Engineer: The target is Activator of Hsp90 ATPase homologue 1/2-like C-terminal domain-containing protein.

Target sequence: MPVTNVTHDIDTRTIVINAEFEAPIQRIWQIYADPRQLEKVWGPPSCPATFVDHNFKPGGRANYYMTGPDGERYAGWWEIIAIYEPNSLEFIDGFSDDKLNPVDNMPTSRNVYTFVEKDGRTLATYVSTFETAEALQQVLDMGVIEGASSAINQIDELVRS

Starting minibinder sequence: MSKEERKKKLRRLIERLLEGLPGEFESDEDAVYMLTSMIIKFGEYSAEELKEAAREVLEKKKR

The two are predicted to dock like this:
């Protein structure tokens, strides 16, 4: 139960998830900074992620795909806006075709992940902002809150092992 | 939720997504790919459920 609070706001087109991990901040930071660890938590368990590019600096890009049980690859990308190690990461996440080329007919999100250490634990805040209220409503209807909570559980499992 | 209720919910979700996207896809296979990708990224449906439902919805729109 690492997730402690979830809210969303149509006016600001945001979802905010707060979580607490029983791990020091540098351990949590390495989940995102190391693509081999990020792969273990980014995709749902049924569709594991592979990061083929992970240039973890401002202006850098990531390219990844999730592999379905049929072997098909569902690709996406990050555009990294800001890195302030170990406290914050800001990036845009979007969709790609099956050749890893970004597409422009699918929504993007702006994501700000922040981390603070307290008493040997890490308090995390995950803020996702969508381009329109309709885009936010679409992802809410898909169960984005449940999906994000599942990803956060994967982080908890990884850092406890 | 029953399997039939789950399938109906998924078809309705896909119909709403198609109505909300800014343009048309170049082909039904592109549409199936992108809808599956979006729901895998954000949702909790299996890829097989998604592909089946998306094909059914897109086929109905041609009629």
């Amino acid at each position: 139960m690492p997730v402690t609070n979830v809210t969303h706001d149509i006016d600001t087109r945001t979802i905010v998830i707060n979580a607490e991990f029983e791990a020091p901040i540098q351990r949590i930071w390495q989940i995102y900074a190391d693509p081999r660890q990020l792969e273990k938590v980014w995709g749902p368990p049924s569709c594991p992620a592979t990061f083929v590019d992970h240039n973890f600096k401002p202006g850098g890009r990531a390219n990844y795909y999730m592999t379905g049980p049929d072997g098909e690859r569902y690709a996406g990308w990050w555009e990294i806006i800001a890195i302030y190690e170990p406290n914050s990461l800001e990036f845009i996440d979007g969709f790609s075709d099956d050749k890893l080329n970004p597409v422009d007919n699918m929504p993007t999100s702006r994501n700000v992940y922040t981390f603070v250490e307290k008493d040997g634990r890490t308090l995390a805040t995950y803020v996702s902002t969508f381009e329109t209220a309709e885009a936010l409503q679409q992802v809410l209807d898909m169960g984005v809150i449940e999906g994000a909570s599942s990803a956060i559980n994967q982080i908890d499992e990884l850092v406890r092992s | 939720m029953s399997k039939e209720e789950r399938k109906k919910k998924l078809r309705r979700l896909i119909e709403r997504l198609l109505e909300g996207l800014p343009g048309e896809f170049e082909s039904d296979e592109d549409a199936v790919y992108m809808l599956t990708s979006m729901i895998i990224k954000f949702g909790e449906y299996s890829a097989e459920e998604l592909k089946e439902a998306a094909r059914e919805v897109l086929e109905k729109k041609k009629r």

Analyst: All structures and binding effects here are computed predictions, untested by experiment.

Engineer: The first candidate is I40L. In the binder's second helix, Ile40 rests against target Pro44, Cys47 and Tyr74. Does the change enhance binding?

Analyst: Yes, predicted binding is enhanced, making this the incumbent, the design to build on. Leu40 keeps Cys47 and Tyr74 but leaves Pro44. Leucine generally suits helices better, which may help; the contacts alone don't explain the gain.

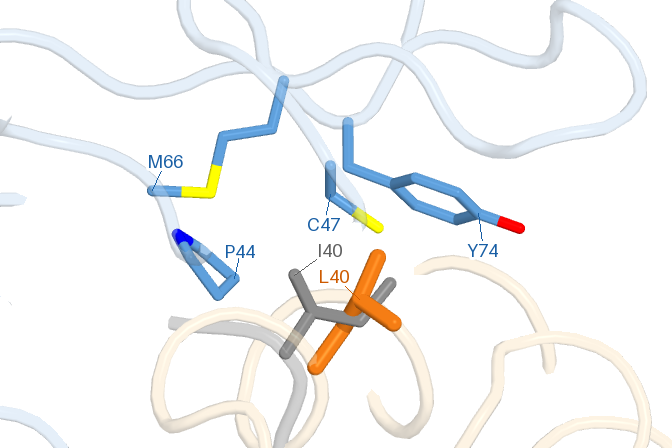
I40L, old side chain gray and new orange, with target Pro44, Cys47, Met66 and Tyr74 in blue. Only one of the repeated predictions is pictured each time, with dashes for its possible hydrogen bonds; the description keeps to bonds found in a majority of the models.

Engineer: Binder Arg16 bonds with target Gln138 and Asp141, Leu17 touches Gln138 and Met142, and Phe42 lies against Val139 and Met142 through Val144. Should I prioritize R16Q, L17M and F42L together?

Analyst: No, predicted binding falls sharply, and the incumbent stays. No reliable bound arrangement emerges. Losing the Arg16 salt bridge may contribute, but the changes can't be separated.

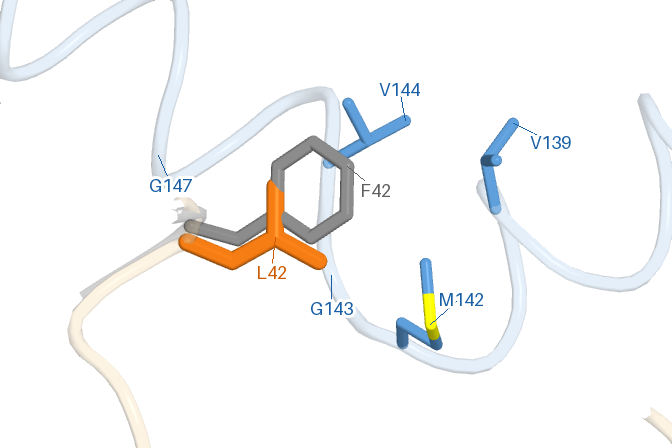
F42L with target Val139, Met142, Gly143 and Val144.

Engineer: In the binder's loops, Leu21 grazes target Pro107, Glu24 has no lasting partner, and Glu44 brushes target Met142. Estimate whether L21Y, E24L and E44V improve, impair or maintain binding.

Analyst: They likely improve it, and all three carry forward. Tyr21 meets target Pro107 and hydrogen-bonds to Gln138, Leu24 reaches Asn105, and Val44 sits against Glu146. Added packing and less negative charge near Glu146 could both help.

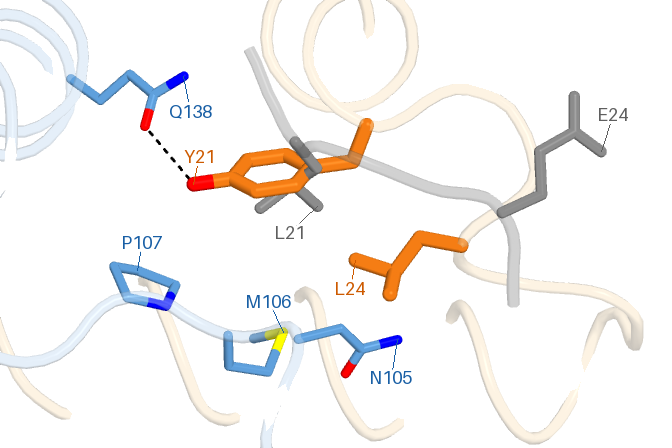
L21Y and E24L with target Asn105, Met106, Pro107 and Gln138.

Engineer: Binder Lys41 forms a salt bridge with target Asp93 and hydrogen bonds with Tyr64 and the Gly94 backbone. Our Phe42 now sits among target Phe95, Phe130, Val139, Met142 and Val144, and our Val44 touches Glu146. Should I expect K41I, F42S and V44R to leave binding intact?

Analyst: Expect it to become much worse, so none is kept. The binder shifts: Ile41 moves onto the target's Cys47 and Tyr74 patch, Ser42 bonds to the Met142 backbone, and Arg44 pairs with Glu146. These apparently can't replace the lost lysine network and hydrophobic packing.

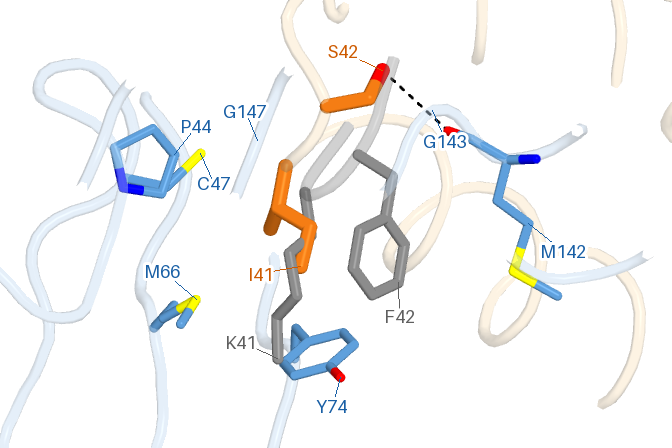
K41I and F42S, the old binder overlaid on the new pose, with target Cys47, Met66, Tyr74 and Met142.

Engineer: Next come Y21M, M38V and F42W. Binder Tyr21 touches target Pro107 and Gln138, Met38 spans Phe95, Met106, Pro107 and Met142, and Phe42 occupies its hydrophobic pocket. Is this candidate worse than the incumbent?

Analyst: No, it is predicted to be equivalent, and the incumbent stands. Met21 finds target Met106, Val38 retains only Phe95 and Met142, and Trp42 extends to Pro107 and Thr108. The larger ring may offset packing lost elsewhere.

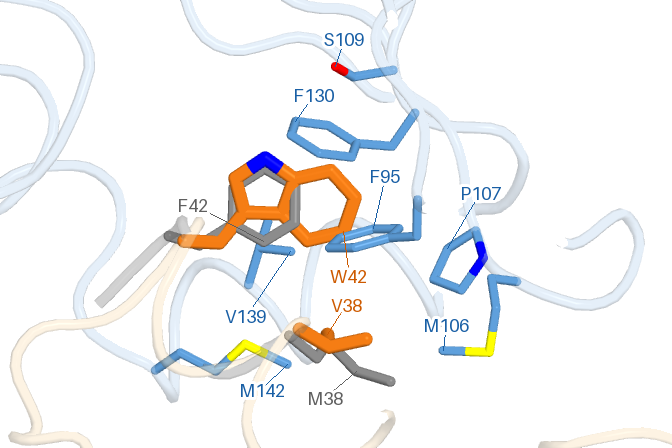
F42W and M38V with target Phe95, Pro107, Phe130 and Met142.

Engineer: Binder Gly43, just past the second helix, skims target Met142, Gly143 and Gly147. Is G43V expected to enhance or reduce affinity?

Analyst: It is expected to reduce it greatly and is dropped. The binder finds no convincing placement. Valine probably crowds this close approach, or resists a backbone turn that glycine allows.

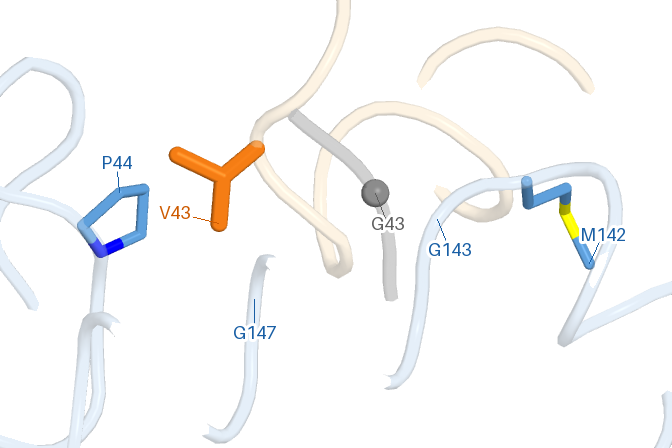
G43V with target Pro44, Met142, Gly143 and Gly147.

Engineer: Binder Lys41 engages target Tyr64, Asp93, Gly94 and Phe95. Is binding enhanced by K41R?

Analyst: No, modelled binding is essentially unaltered, so lysine stays. Arginine preserves those partners and adds a hydrogen bond to the target's Ala75 backbone. Either long, positive side chain seems to satisfy this site.

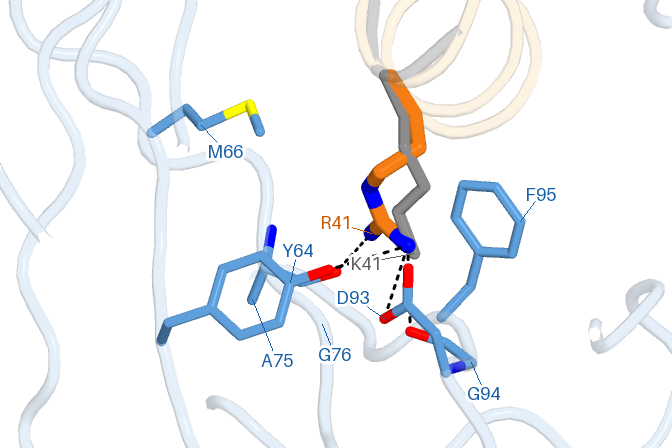
K41R with target Tyr64, Ala75, Asp93 and Gly94.

Engineer: Binder Phe42 reaches target Phe95 and Phe130, while Gly43 lies close to target Gly143. Should I prioritize F42Y with G43V?

Analyst: No, set it aside; computed binding falls steeply. There is no trustworthy complex to inspect. G43V does similar damage alone, so this says little about tyrosine.

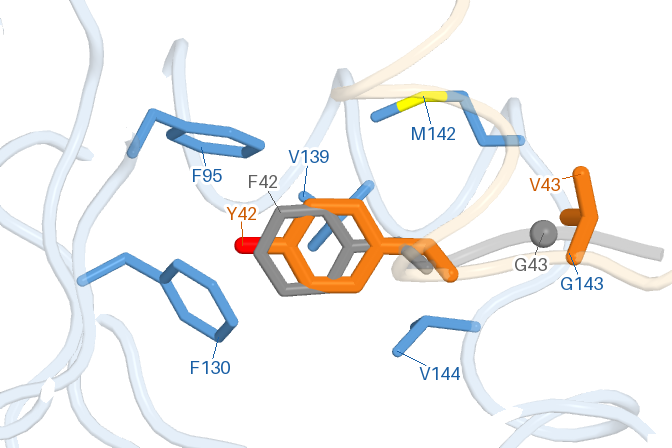
F42Y and G43V with target Phe95, Phe130, Met142 and Gly143.

Engineer: Leu13, in the binder's first helix, leans on target Asp141 and Met142. Would you estimate that L13T improves, impairs or maintains binding?

Analyst: It likely maintains binding and isn't adopted. Thr13 still touches Met142 and hydrogen-bonds to the Asp141 backbone, perhaps compensating for its smaller nonpolar surface.

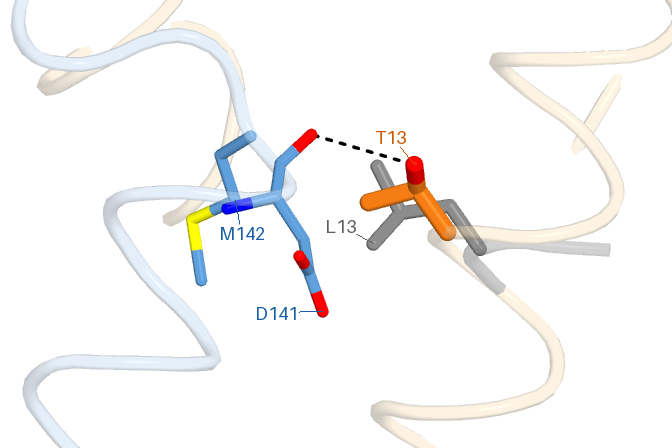
L13T with target Asp141 and Met142.

Engineer: Binder Ser37 touches target Tyr74, Ile39 touches Met142, and Phe42 fills the pocket. Would S37A, I39V and F42Q leave binding intact or change it?

Analyst: Change it for the worse, by prediction, so the incumbent holds. Ala37 and Val39 keep their partners, while Gln42 contacts only target Met142 and Val144. A polar amide may suit that greasy surface poorly, though its effect isn't isolated.

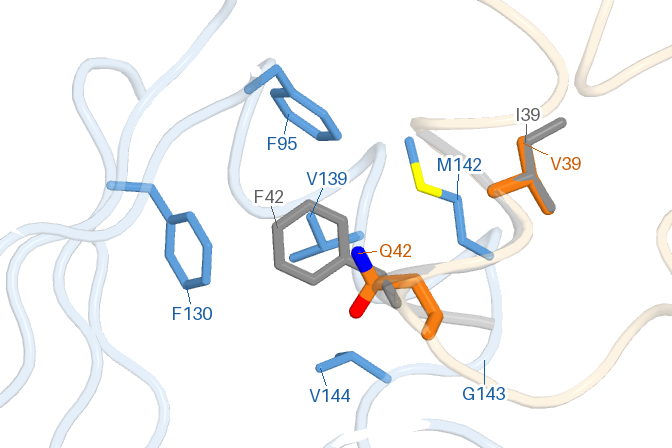
F42Q and I39V with target Phe95, Phe130, Met142 and Val144.

Engineer: Lys51, in the binder's third helix, forms salt bridges with target Asp70 and Glu72. Is K51H worse at binding than the incumbent?

Analyst: Yes, it is predicted to be worse, and lysine remains. His51 hydrogen-bonds to target Tyr74 but loses both bridges. Shorter and mostly neutral, histidine is probably a poorer match for this acidic patch.

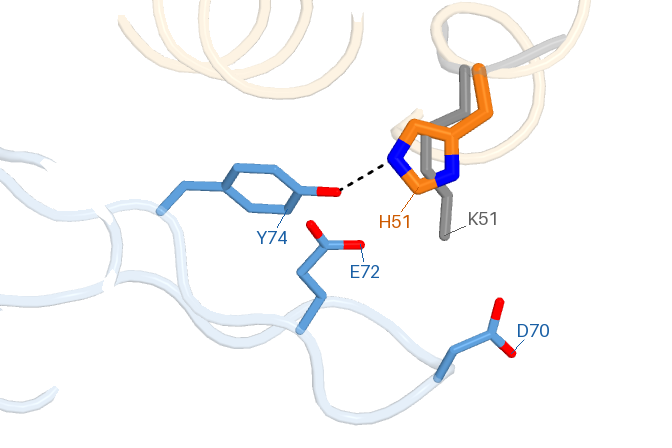
K51H with target Asp70, Glu72 and Tyr74.

Engineer: Gly20, in the binder's first helix, makes no consistent target contact. Is G20T expected to be affinity-enhancing or affinity-reducing?

Analyst: It is expected to be enhancing and joins the incumbent. Thr20 hydrogen-bonds to target Gln138, and binder Val44 gains a backbone hydrogen bond with Met142. These bonds plausibly help, as might replacing a flexible glycine.

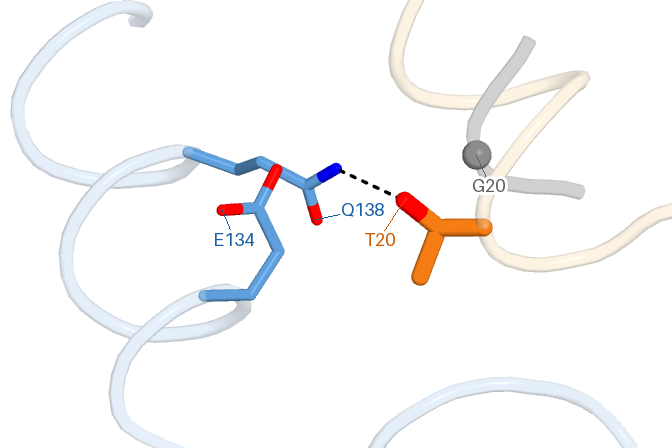
G20T with target Glu134 and Gln138.

Engineer: Binder Phe42 still contacts target Phe95, Phe130, Val139, Met142 and Val144. Does F42V enhance binding?

Analyst: No, predicted binding is about the same, and the incumbent is retained. Val42 touches only target Met142, Gly143 and Val144. This isolated change suggests that the ring is dispensable despite its many contacts.

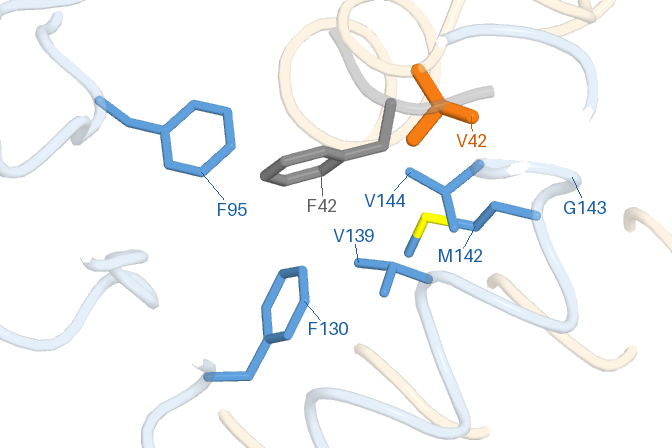
F42V with target Phe95, Phe130, Met142 and Val144.

Engineer: Binder Arg16 pairs with target Glu134 and Asp141, Leu24 covers Asn105 and Met106, and our loop residue Ser46 has no regular partner. Should I prioritize R16S, L24N and S46T?

Analyst: No, pass over it; modelled binding falls. Ser16 loses both salt bridges, Asn24 keeps only Asn105, and Thr46 remains unengaged. Lost charge pairing, lost packing or both could be responsible.

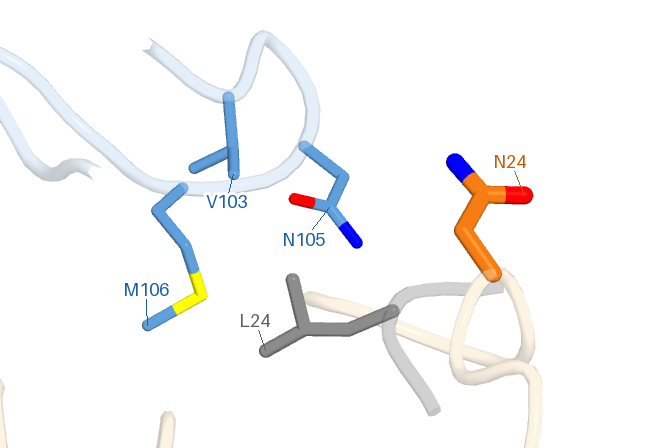
L24N with target Val103, Asn105 and Met106.

Engineer: Binder Leu17 nestles against target Gln138 and Met142, and Thr20 bonds to Gln138. What is your estimate for L17F with T20Y?

Analyst: The pair likely impairs binding and isn't kept. Phe17 switches to target Met106 and Tyr20 to Glu134, while binder Tyr21 and Met38 lose Pro107. The bulky rings may disturb neighboring packing, and a bond from Tyr21 to Gln138 apparently doesn't compensate.

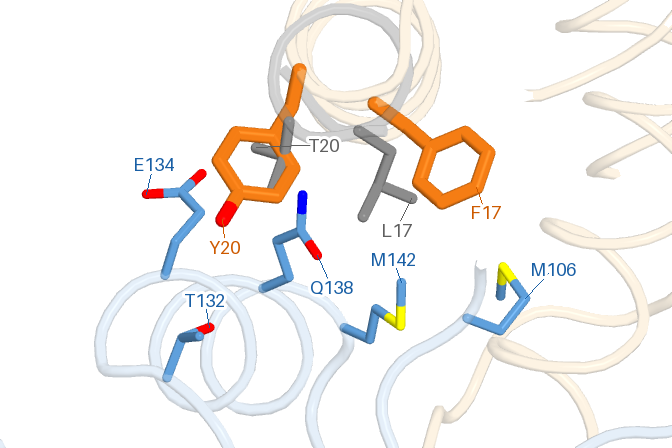
L17F and T20Y with target Met106, Glu134, Gln138 and Met142.

Engineer: Binder Leu13 touches target Asp141 and Met142, and Phe42 spans the pocket between Phe95 and Val144. Should I expect L13I with F42A to leave binding intact or change it?

Analyst: Expect a change for the better; both carry forward. Ile13 keeps the same partners, while Ala42 touches just target Met142 and Val144. The contacts don't explain the improvement, and neither change can take sole credit.

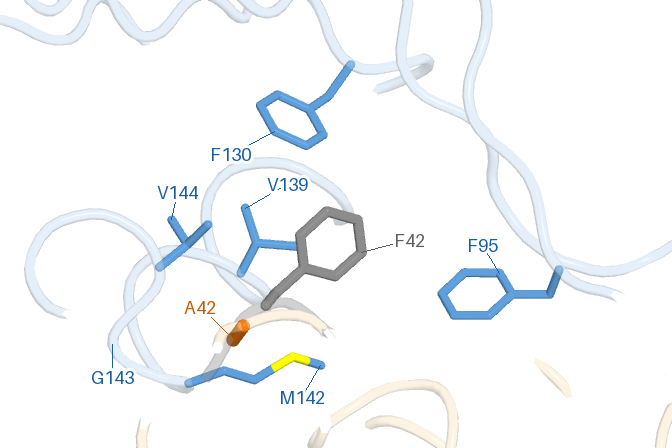
F42A with target Phe95, Phe130, Met142 and Val144.

Engineer: Which design is best overall?

Analyst: That last candidate, predicted to bind far better than the start. It carries L13I, G20T, L21Y, E24L, I40L, F42A and E44V.

Final sequence: MSKEERKKKLRRIIERLLETYPGLFESDEDAVYMLTSMILKAGVYSAEELKEAAREVLEKKKR

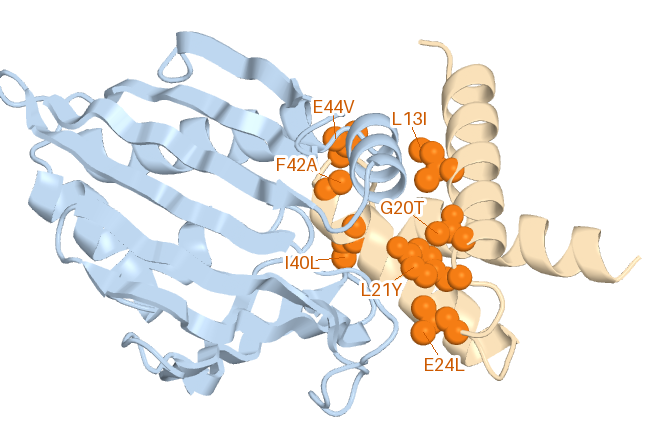
The final complex, target pale blue and binder pale orange, with side chains that differ from the start as orange spheres.

Engineer: What does this target want from a binder?

Analyst: The predictions favor a largely hydrophobic second helix, with Leu40 against target Cys47, Met66 and Tyr74, and Met38 against Phe95, Met106 and Pro107. Binder Tyr33 adds hydrogen bonds to the target backbone, though it is never varied.

They also favor long, positive side chains facing the target's acids: lysine or arginine at 41 for Asp93, lysine at 51 for Asp70, and probably arginine at 16 for Glu134 and Asp141. Binder Thr20 supplies a hydrogen bond to Gln138, and Tyr21, Leu24 and Val44 are favored as a group for loop packing.

Binder position 42 needs no large ring: valine is tolerated, and alanine is favored alongside Ile13. Keep glycine at 43 and the positive charge at 51. Polar residues at 42 and aromatic bulk at 17 and 20 look worth avoiding, although that evidence comes only from combined changes.